The starting design is a nanobody modelled against a C2 domain of mouse synaptotagmin-14. Its CDR2 lies along the target's strands, while CDR1 and CDR3 face a basic patch. These results are all computational: both the structures and the binding outcomes are predictions, not measurements.

Target: KYGTLDVTFDYDSERQKLLVTVTAVTDIPTYNRTGGNSWQVHLVLLPIKKQRAKTSIQRGPCPVFTETFKFNHVESEMIGNYAVRFRLYGVHRMKKEKIVGEKIFYLTKLNLQGKMSLPV

Starting nanobody: QVQLQESGGGLVQAGGSLRLSCAASGTSVSDRDSGWYRQAPGKEREFVATIFLLGSIMYADSVKGRFTISRDNAKNTVYLQMNSLKPEDTAVYYCAVDTAPGGNDYYWGQGTQVTVSS

This is the structural model for those sequences.
Amino acid sequence: KYGTLDVTFDYDSERQKLLVTVTAVTDIPTYNRTGGNSWQVHLVLLPIKKQRAKTSIQRGPCPVFTETFKFNHVESEMIGNYAVRFRLYGVHRMKKEKIVGEKIFYLTKLNLQGKMSLPV
Amino acid sequence: QVQLQESGGGLVQAGGSLRLSCAASGTSVSDRDSGWYRQAPGKEREFVATIFLLGSIMYADSVKGRFTISRDNAKNTVYLQMNSLKPEDTAVYYCAVDTAPGGNDYYWGQGTQVTVSS
């Protein structure tokens, strides 16, 4: 466990659009703070990986982002084959980002949104 | 140069099993996403399964409970165990490995034919 990801989803099936809000990450263990206490969340719509987004970089043991991203062409009939991949990156000054956690959220579970563990 | 070599395809009767292997060279499977896609004649290539960098797994709805993806980092190989095969599973199966750690593009193999007869 690399922390708890606080996200919400808003799906418009008629417009085939999914809005994903990344609010914060909490409960980041001190051993996972390899990026000098700076963090970024990357999002990818699976399985094709063509639509992706990144939050701003935020500091703290509990970074707050409160950023909303849009994914297009999310067909309701194919909902069982879509997921959003979340990755928590530790960011340190001039160094490259390091992936410290990930979560695959299946869109069949949209009503279970909220805080998520970022497992290994 | 990167090579992905699929093997394990063939002809099998419905209800049977096959295990596909994808041996990678020139790239690593241990630090990136790998997966399987398939393409039946006259259809677009479709997602089958992915094993992600940190070990999470995703399956297409049509194969859940029947197929299992796994990865052997020591052998630099990705596997797809296919059980309870159906004629609808007939396709060319392609191995896909991310071109870079944290990447979103794939290297692709040449494919291996799987044919499921009734």
């Amino acid at each position: 466990k690399y922390g708890t990801l606080d996200v919400t989803f808003d799906y418009d099936s008629e417009r085939q659009k999914l809005l994903v809000t990344v609010t914060a990450v909490t409960d980041i263990p001190t051993y996972n703070r390899t990026g000098g206490n700076s963090w970024q969340v990357h999002l990818v719509l699976l399985p094709i990986k063509k639509q992706r987004a990144k939050t701003s970089i935020q500091r703290g043991p509990c970074p707050v982002f409160t950023e909303t991203f849009k994914f297009n062409h999310v067909e309701s009939e194919m909902i069982g084959n879509y997921a959003v991949r979340f990755r928590l990156y530790g960011v340190h000054r001039m160094k490259k980002e390091k992936i410290v956690g990930e979560k695959i959220f299946y869109l069949t579970k949209l009503n279970l949104q909220g805080k998520m563990s970022l497992p290994v | 140069q990167v090579q992905l070599q699929e093997s394990g395809g063939g002809l099998v009767q419905a209800g049977g099993s096959l295990r596909l292997s994808c041996a990678a060279s020139g790239t690593s499977v241990s630090d990136r996403d790998s997966g399987w896609y398939r393409q039946a004649p006259g259809k677009e290539r479709e997602f089958v399964a992915t094993i992600f960098l940190l070990g999470s797994i995703m399956y297409a709805d049509s194969v859940k409970g029947r197929f299992t993806i796994s990865r052997d980092n020591a052998k630099n190989t990705v596997y797809l165990q296919m059980n309870s095969l159906k004629p609808e599973d007939t396709a060319v199966y392609y191995c896909a490995v991310d071109t870079a750690p944290g990447g979103n593009d794939y290297y692709w193999g040449q494919g291996t034919q799987v044919t499921v007869s009734s």

Numbering is sequential along each chain, not an antibody scheme. The binder's Phe52 and Met58 rest on the target's Leu46, and its Asp33 and Asp98 pair with the target's Lys49. Each variant is built on the incumbent, the best design so far. All mutations are in the binder.

Problem: What does Leu53Thr + Tyr59Arg do? In CDR2, Leu53 packs against the target's Arg87 and Ile99, while Tyr59 has no steady contact.

Solution: Predicted binding is reduced. Thr53 hydrogen-bonds to the target's Arg87 and Arg59 grazes its Tyr106, but binder Leu54 loses a backbone hydrogen bond to target Glu102. Either mutation could be responsible.

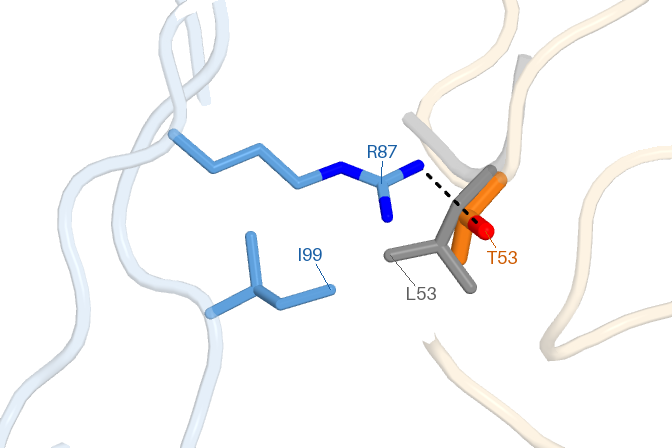
Leu53Thr beside target Arg87 and Ile99, with the old side chain gray, the new one orange and target residues blue. Each close-up shows one of several predicted models, with close polar atoms joined by dashes; the text goes by what most predictions agree on, which may be fewer bonds.

Problem: How does Ser56Gly fare? This CDR2 serine only brushes the target's Glu102 and Ile104.

Solution: Predicted binding is essentially unchanged, and the incumbent stays. Gly56 still skims the target's Glu102, suggesting that the serine side chain contributes little.

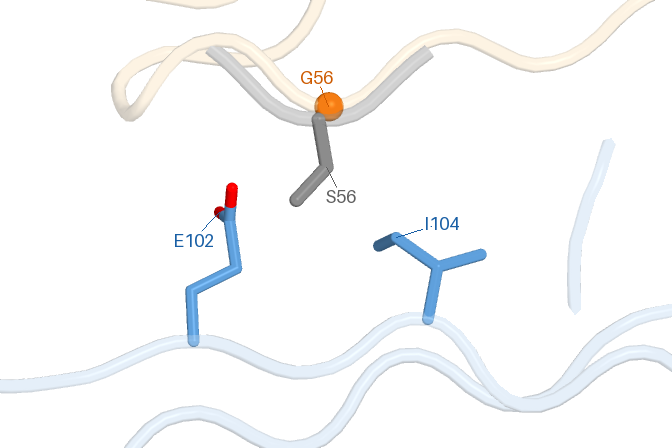
Ser56Gly beside target Glu102 and Ile104.

Problem: What about Ser56Tyr, at the same lightly touching position?

Solution: It is a poorer predicted binder. Tyr56 packs against the target's Glu102 and Ile104 and hydrogen-bonds to the former's backbone, but binder Leu53 slips off target Arg87. The bulky ring may displace its neighbours.

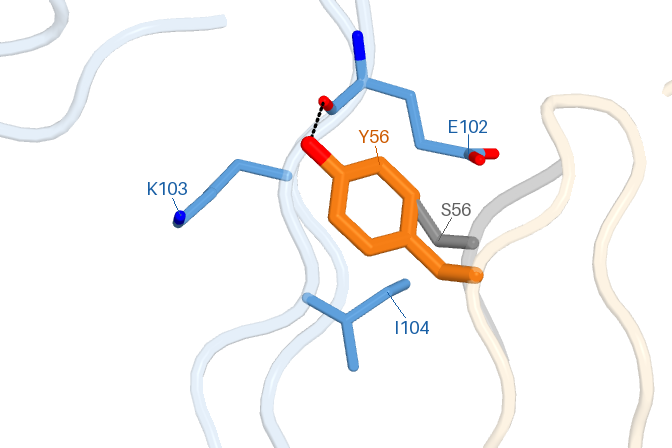
Ser56Tyr beside target Glu102, Lys103 and Ile104.

Problem: What follows from Met58Asn? Met58, in CDR2, nestles among the target's Leu46, Tyr82, Ala83 and Tyr106.

Solution: Predicted binding is much weaker, with no reliable docked arrangement. A short, polar amide probably cannot fill this greasy hollow.

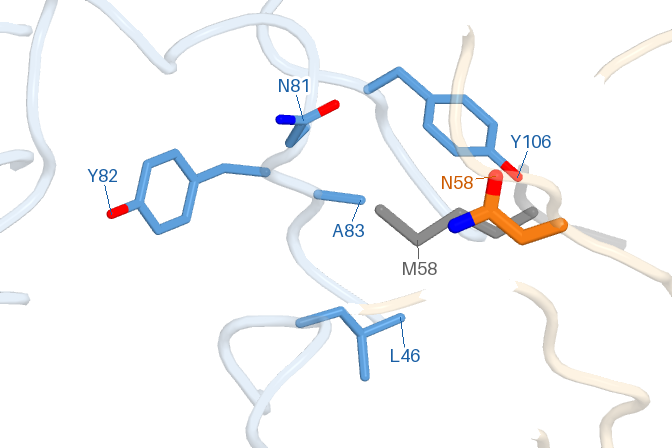
Met58Asn beside target Leu46, Asn81, Tyr82, Ala83 and Tyr106.

Problem: And Met58Ile + Asp98Glu? Met58 occupies that hollow, and CDR3's Asp98 forms a salt bridge with the target's Lys49.

Solution: The pair is predicted to impair binding severely, leaving the binder's placement uncertain. Both mutations preserve chemical character, so branching or reach may be the trouble, though their effects cannot be separated.

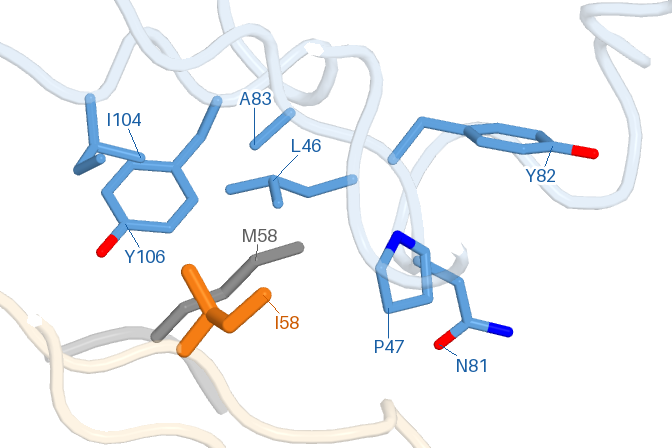
Met58Ile beside target Leu46, Pro47, Asn81, Tyr82, Ala83, Ile104 and Tyr106.

Problem: What happens with Asp33Asn + Gly103Ile? CDR1's Asp33 forms salt bridges with the target's Lys49, Arg85 and Arg87, near its like-charged Glu102. CDR3's Gly103 grazes that lysine.

Solution: Predicted binding is sharply reduced, and no trustworthy complex emerges. Removing a charge amid so many basic residues is a plausible cause, although isoleucine could also strain the loop.

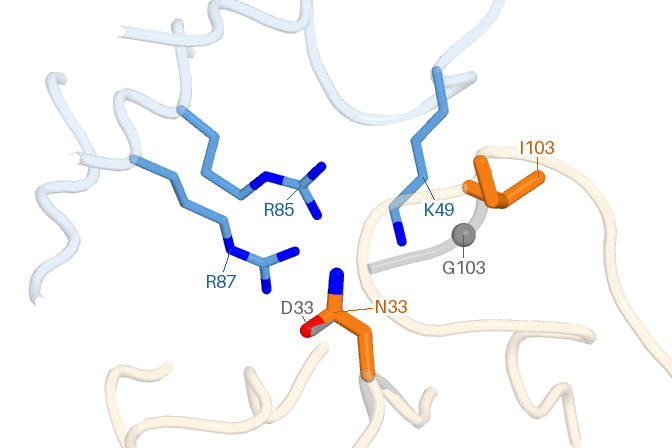
Asp33Asn + Gly103Ile laid onto the earlier design's pose, beside target Lys49, Arg85 and Arg87.

Problem: What does Gly102Asp bring? This CDR3 glycine makes only glancing contact with the target's Arg87 and Tyr89.

Solution: Predicted binding is improved, and this variant becomes the incumbent. Asp102 forms salt bridges with the target's Arg85 and Arg87 and hydrogen-bonds to its Tyr89, while binder Gly103 gains a backbone hydrogen bond to target Arg52. The charge pairing apparently outweighs a loss of packing by binder Leu53.

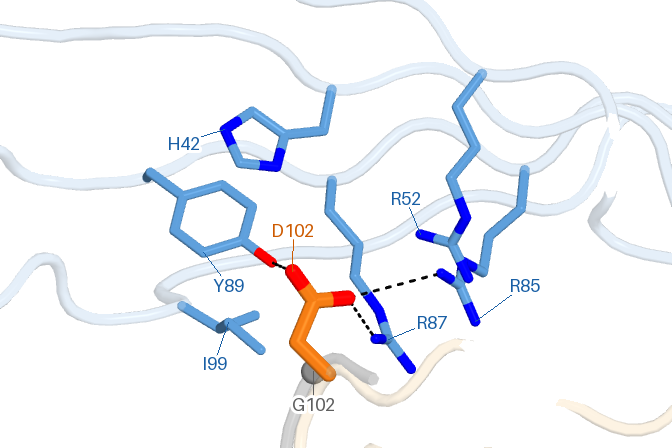
Gly102Asp beside target His42, Arg52, Arg85, Arg87, Tyr89 and Ile99.

Problem: How does Ile57Gln + Gly103Glu compare? Ile57, in CDR2, and Gly103 make backbone hydrogen bonds to the target's Tyr106 and Arg52, respectively.

Solution: Predicted binding is about level, so neither is kept. Both bonds survive, as backbone contacts often do when side chains change, and the new glutamate finds no salt bridge.

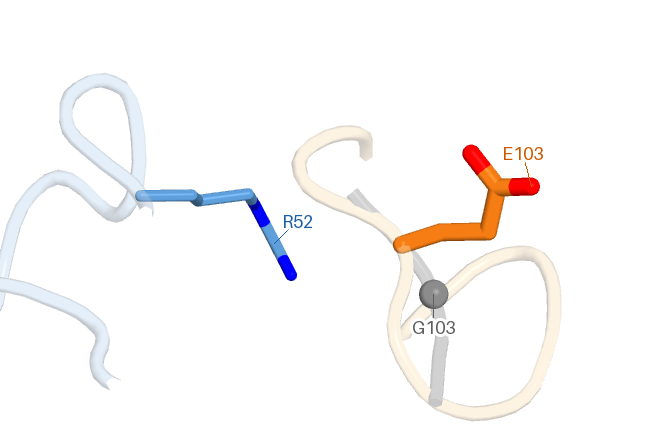
Gly103Glu beside target Arg52.

Problem: What does Met58Phe do where methionine meets the target's Leu46, Tyr82, Ala83 and Tyr106?

Solution: Predicted binding is effectively unchanged, and methionine stays. Phe58 retains those contacts and also reaches the target's Pro47 and Ile104. The hollow seems to accept a ring, though the extra contact brings no clear gain.

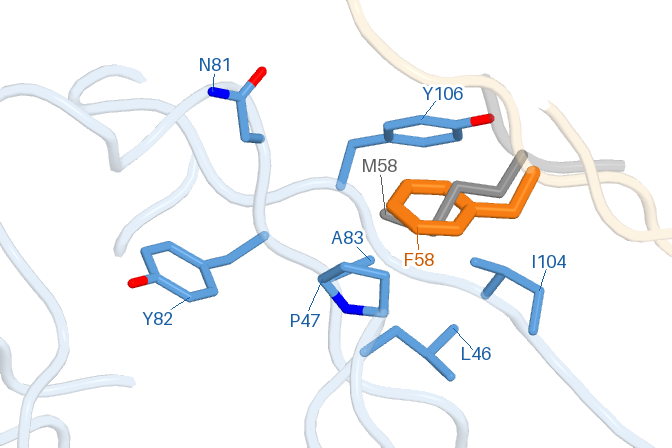
Met58Phe beside target Leu46, Pro47, Asn81, Tyr82, Ala83, Ile104 and Tyr106.

Problem: What comes of Asp33Thr + Asp98Ser? Both aspartates pair with the target's Lys49, and Asp33 also with its Arg85 and Arg87.

Solution: This is a far poorer predicted binder, with no dependable binding geometry. Hydroxyl groups probably cannot replace negative charge here, though each mutation's share is unknown.

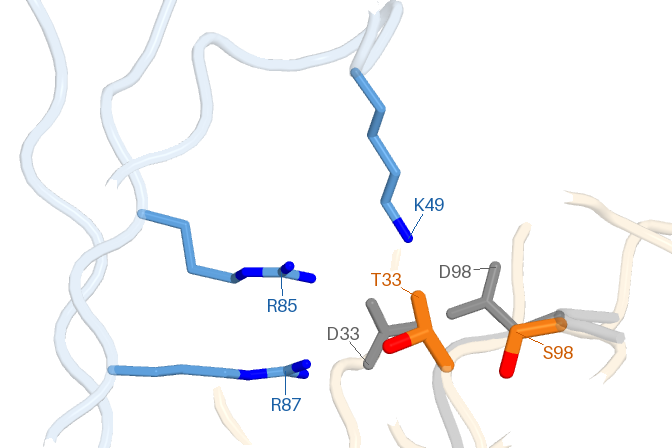
Asp33Thr + Asp98Ser laid onto the earlier design's pose, beside target Lys49, Arg85 and Arg87.

Problem: How does Phe52Tyr + Tyr59Thr fare? CDR2's Phe52 presses against the target's Leu46, Arg85 and Ile104, and Tyr59 now brushes its Gly80 and Tyr106.

Solution: Predicted binding is weaker. Tyr52 keeps the same partners, Thr59 still skims target Tyr106, and binder Asp102 gains a salt bridge to target Arg52. The contacts do not explain the decline.

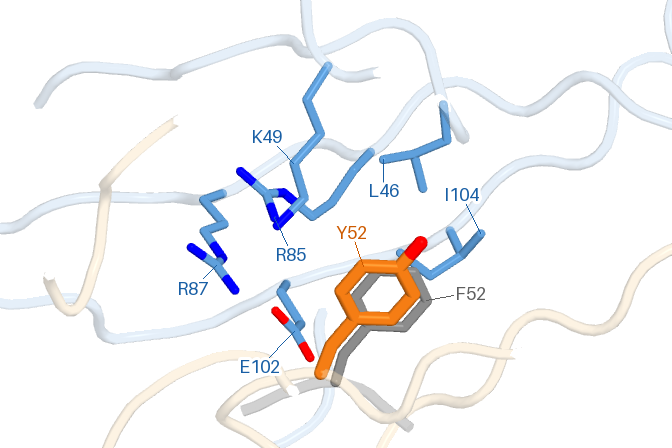
Phe52Tyr beside target Leu46, Lys49, Arg85, Arg87, Glu102 and Ile104.

Problem: What about Pro101Phe? This CDR3 proline lightly touches the target's Arg87 and Ile99.

Solution: The mutation is predicted to impair binding, even though Phe101 packs against the target's Ile99. Proline's rigidity may help position the neighbouring binder Asp102.

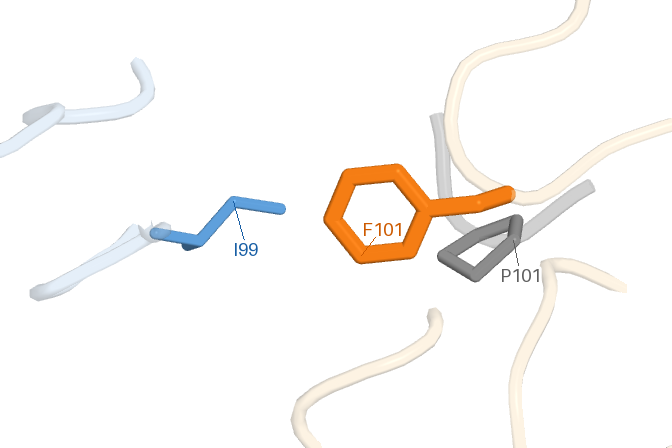
Pro101Phe beside target Ile99.

Problem: What does Leu53Ile + Leu54Phe do? Leu53 now only skims the target's Arg87, Ile99 and Glu102. Leu54 lies on its Gly101 and Glu102, with a backbone hydrogen bond to the latter.

Solution: Predicted binding is stronger, and both mutations carry forward. Ile53 packs against target Arg87, while Phe54 keeps leucine's contacts and adds target Ile99. Binder Pro101 also gains a backbone hydrogen bond to that arginine. Fuller coverage of the strands probably helps, though neither mutation can claim the credit alone.

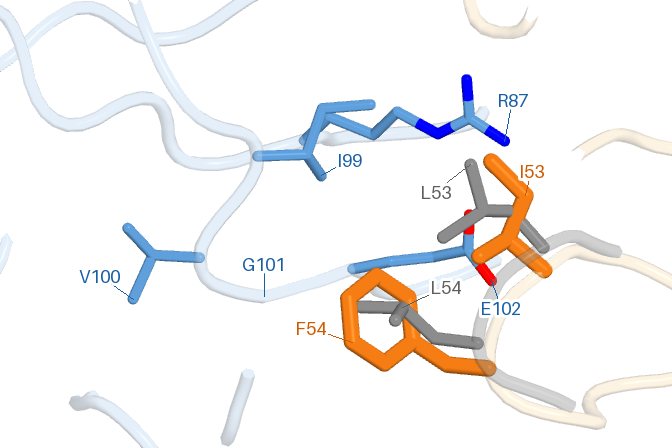
Leu53Ile + Leu54Phe beside target Arg87, Ile99, Val100, Gly101 and Glu102.

Problem: What happens with Met58Phe + Asn104Pro? Met58 still sits among the target's Leu46, Tyr82, Ala83 and Tyr106, while CDR3's Asn104 grazes its Lys49 and Arg52.

Solution: This is a better predicted binder and the new incumbent. Phe58 adds the target's Pro47 and Asn81, while Pro104 remains peripheral. Since Met58Phe alone was neutral earlier, the gain may reflect proline stiffening CDR3, or the ring suiting the updated CDR2.

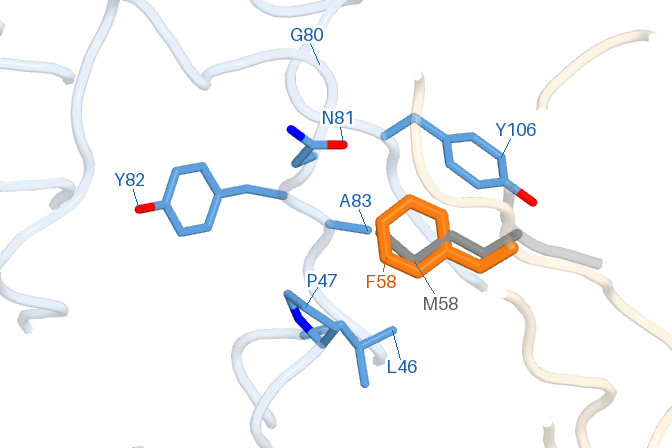
Met58Phe beside target Leu46, Pro47, Gly80, Asn81, Tyr82, Ala83 and Tyr106.

Problem: How does Tyr106Lys compare? The binder's Tyr106, in CDR3, leans on the target's Lys49.

Solution: Predicted binding is reduced. Lys106 puts a positive charge near that lysine, and binder Asp102 loses its salt bridge to target Arg87. Repulsion and lost packing are likely causes.

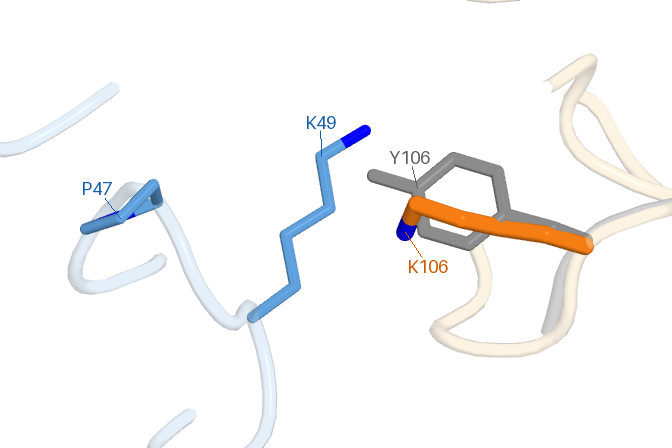
Tyr106Lys beside target Pro47 and Lys49.

Problem: What follows from Asp98Trp, at the aspartate paired with the target's Lys49?

Solution: Predicted binding is much weaker. Trp98 packs against the lysine but cannot balance its charge. Binder Tyr106 loses its hold there, and binder Asp102 parts from target Arg52 and Arg87, suggesting wider disruption of CDR3.

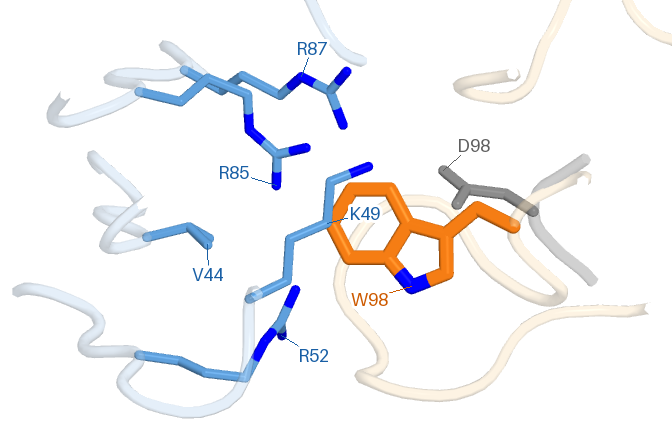
Asp98Trp beside target Val44, Lys49, Arg52, Arg85 and Arg87.

Problem: And Asp102Glu + Tyr106Trp? Binder Asp102 now engages the target's His42, Arg52, Arg85, Arg87 and Tyr89, while binder Tyr106 rests on its Lys49.

Solution: Together they are predicted to impair binding greatly. Glu102 keeps the salt bridges but loses the hydrogen bond to target His42, and Trp106 only brushes the lysine. Larger side chains may fit poorly, but these modest changes do not fully explain the drop.

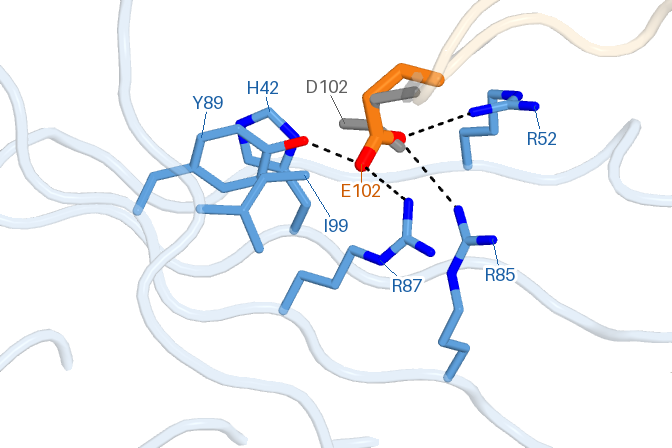
Asp102Glu beside target His42, Arg52, Arg85, Arg87, Tyr89 and Ile99.

Problem: What does Asp33Val + Gly103Pro do? Asp33 pairs with the target's Lys49, Arg85 and Arg87, and Gly103 skims its Lys49 and Arg52.

Solution: Predicted binding is greatly reduced, and the binder finds no convincing placement. Lost charge is again a likely cause, although proline could also distort CDR3.

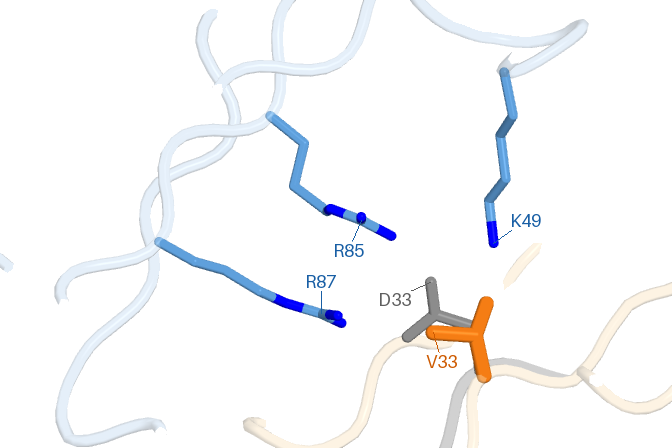
Asp33Val laid onto the earlier design's pose, beside target Lys49, Arg85 and Arg87.

Problem: How does Phe52Leu fare, where the ring meets the target's Leu46, Arg85 and Ile104?

Solution: It is a much poorer predicted binder, without a credible docked structure. Leucine is hydrophobic too, but probably lacks the broad, flat face this spot needs.

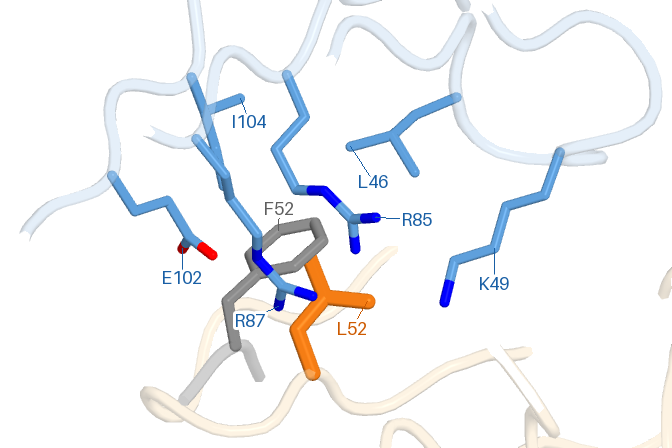
Phe52Leu beside target Leu46, Lys49, Arg85, Arg87, Glu102 and Ile104.

The best design overall carries Leu53Ile + Leu54Phe + Met58Phe + Gly102Asp + Asn104Pro. Its predicted binding is far stronger than the starting design's, and its interface is modelled with confidence.

Final nanobody: QVQLQESGGGLVQAGGSLRLSCAASGTSVSDRDSGWYRQAPGKEREFVATIFIFGSIFYADSVKGRFTISRDNAKNTVYLQMNSLKPEDTAVYYCAVDTAPDGPDYYWGQGTQVTVSS

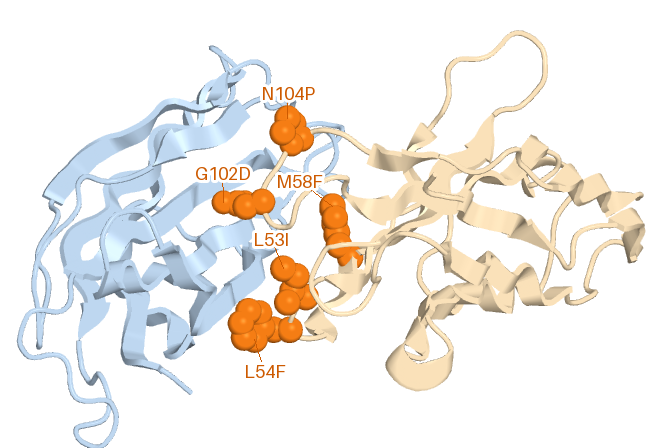
The final complex, with the target pale blue, the binder pale orange and side chains that differ from the start as orange spheres.

For this target, the predictions favor aspartates at binder positions 33, 98 and 102, facing the basic patch of Lys49, Arg52, Arg85 and Arg87. The evidence is most direct for 98 and 102, since 33 only changed alongside other positions.

They also favor a hydrophobic CDR2: phenylalanine at 52, the isoleucine and phenylalanine pair at 53 and 54, and phenylalanine or methionine at 58. In the binder's CDR3, Pro101 and Tyr106 are worth keeping, and Pro104 may help.

The predictions argue against removing those acids, placing a positive charge beside the target's Lys49, adding bulk at binder position 56, or putting a short polar side chain at 58. Even conservative swaps deserve caution, because this surface appears to select for shape as well as chemistry.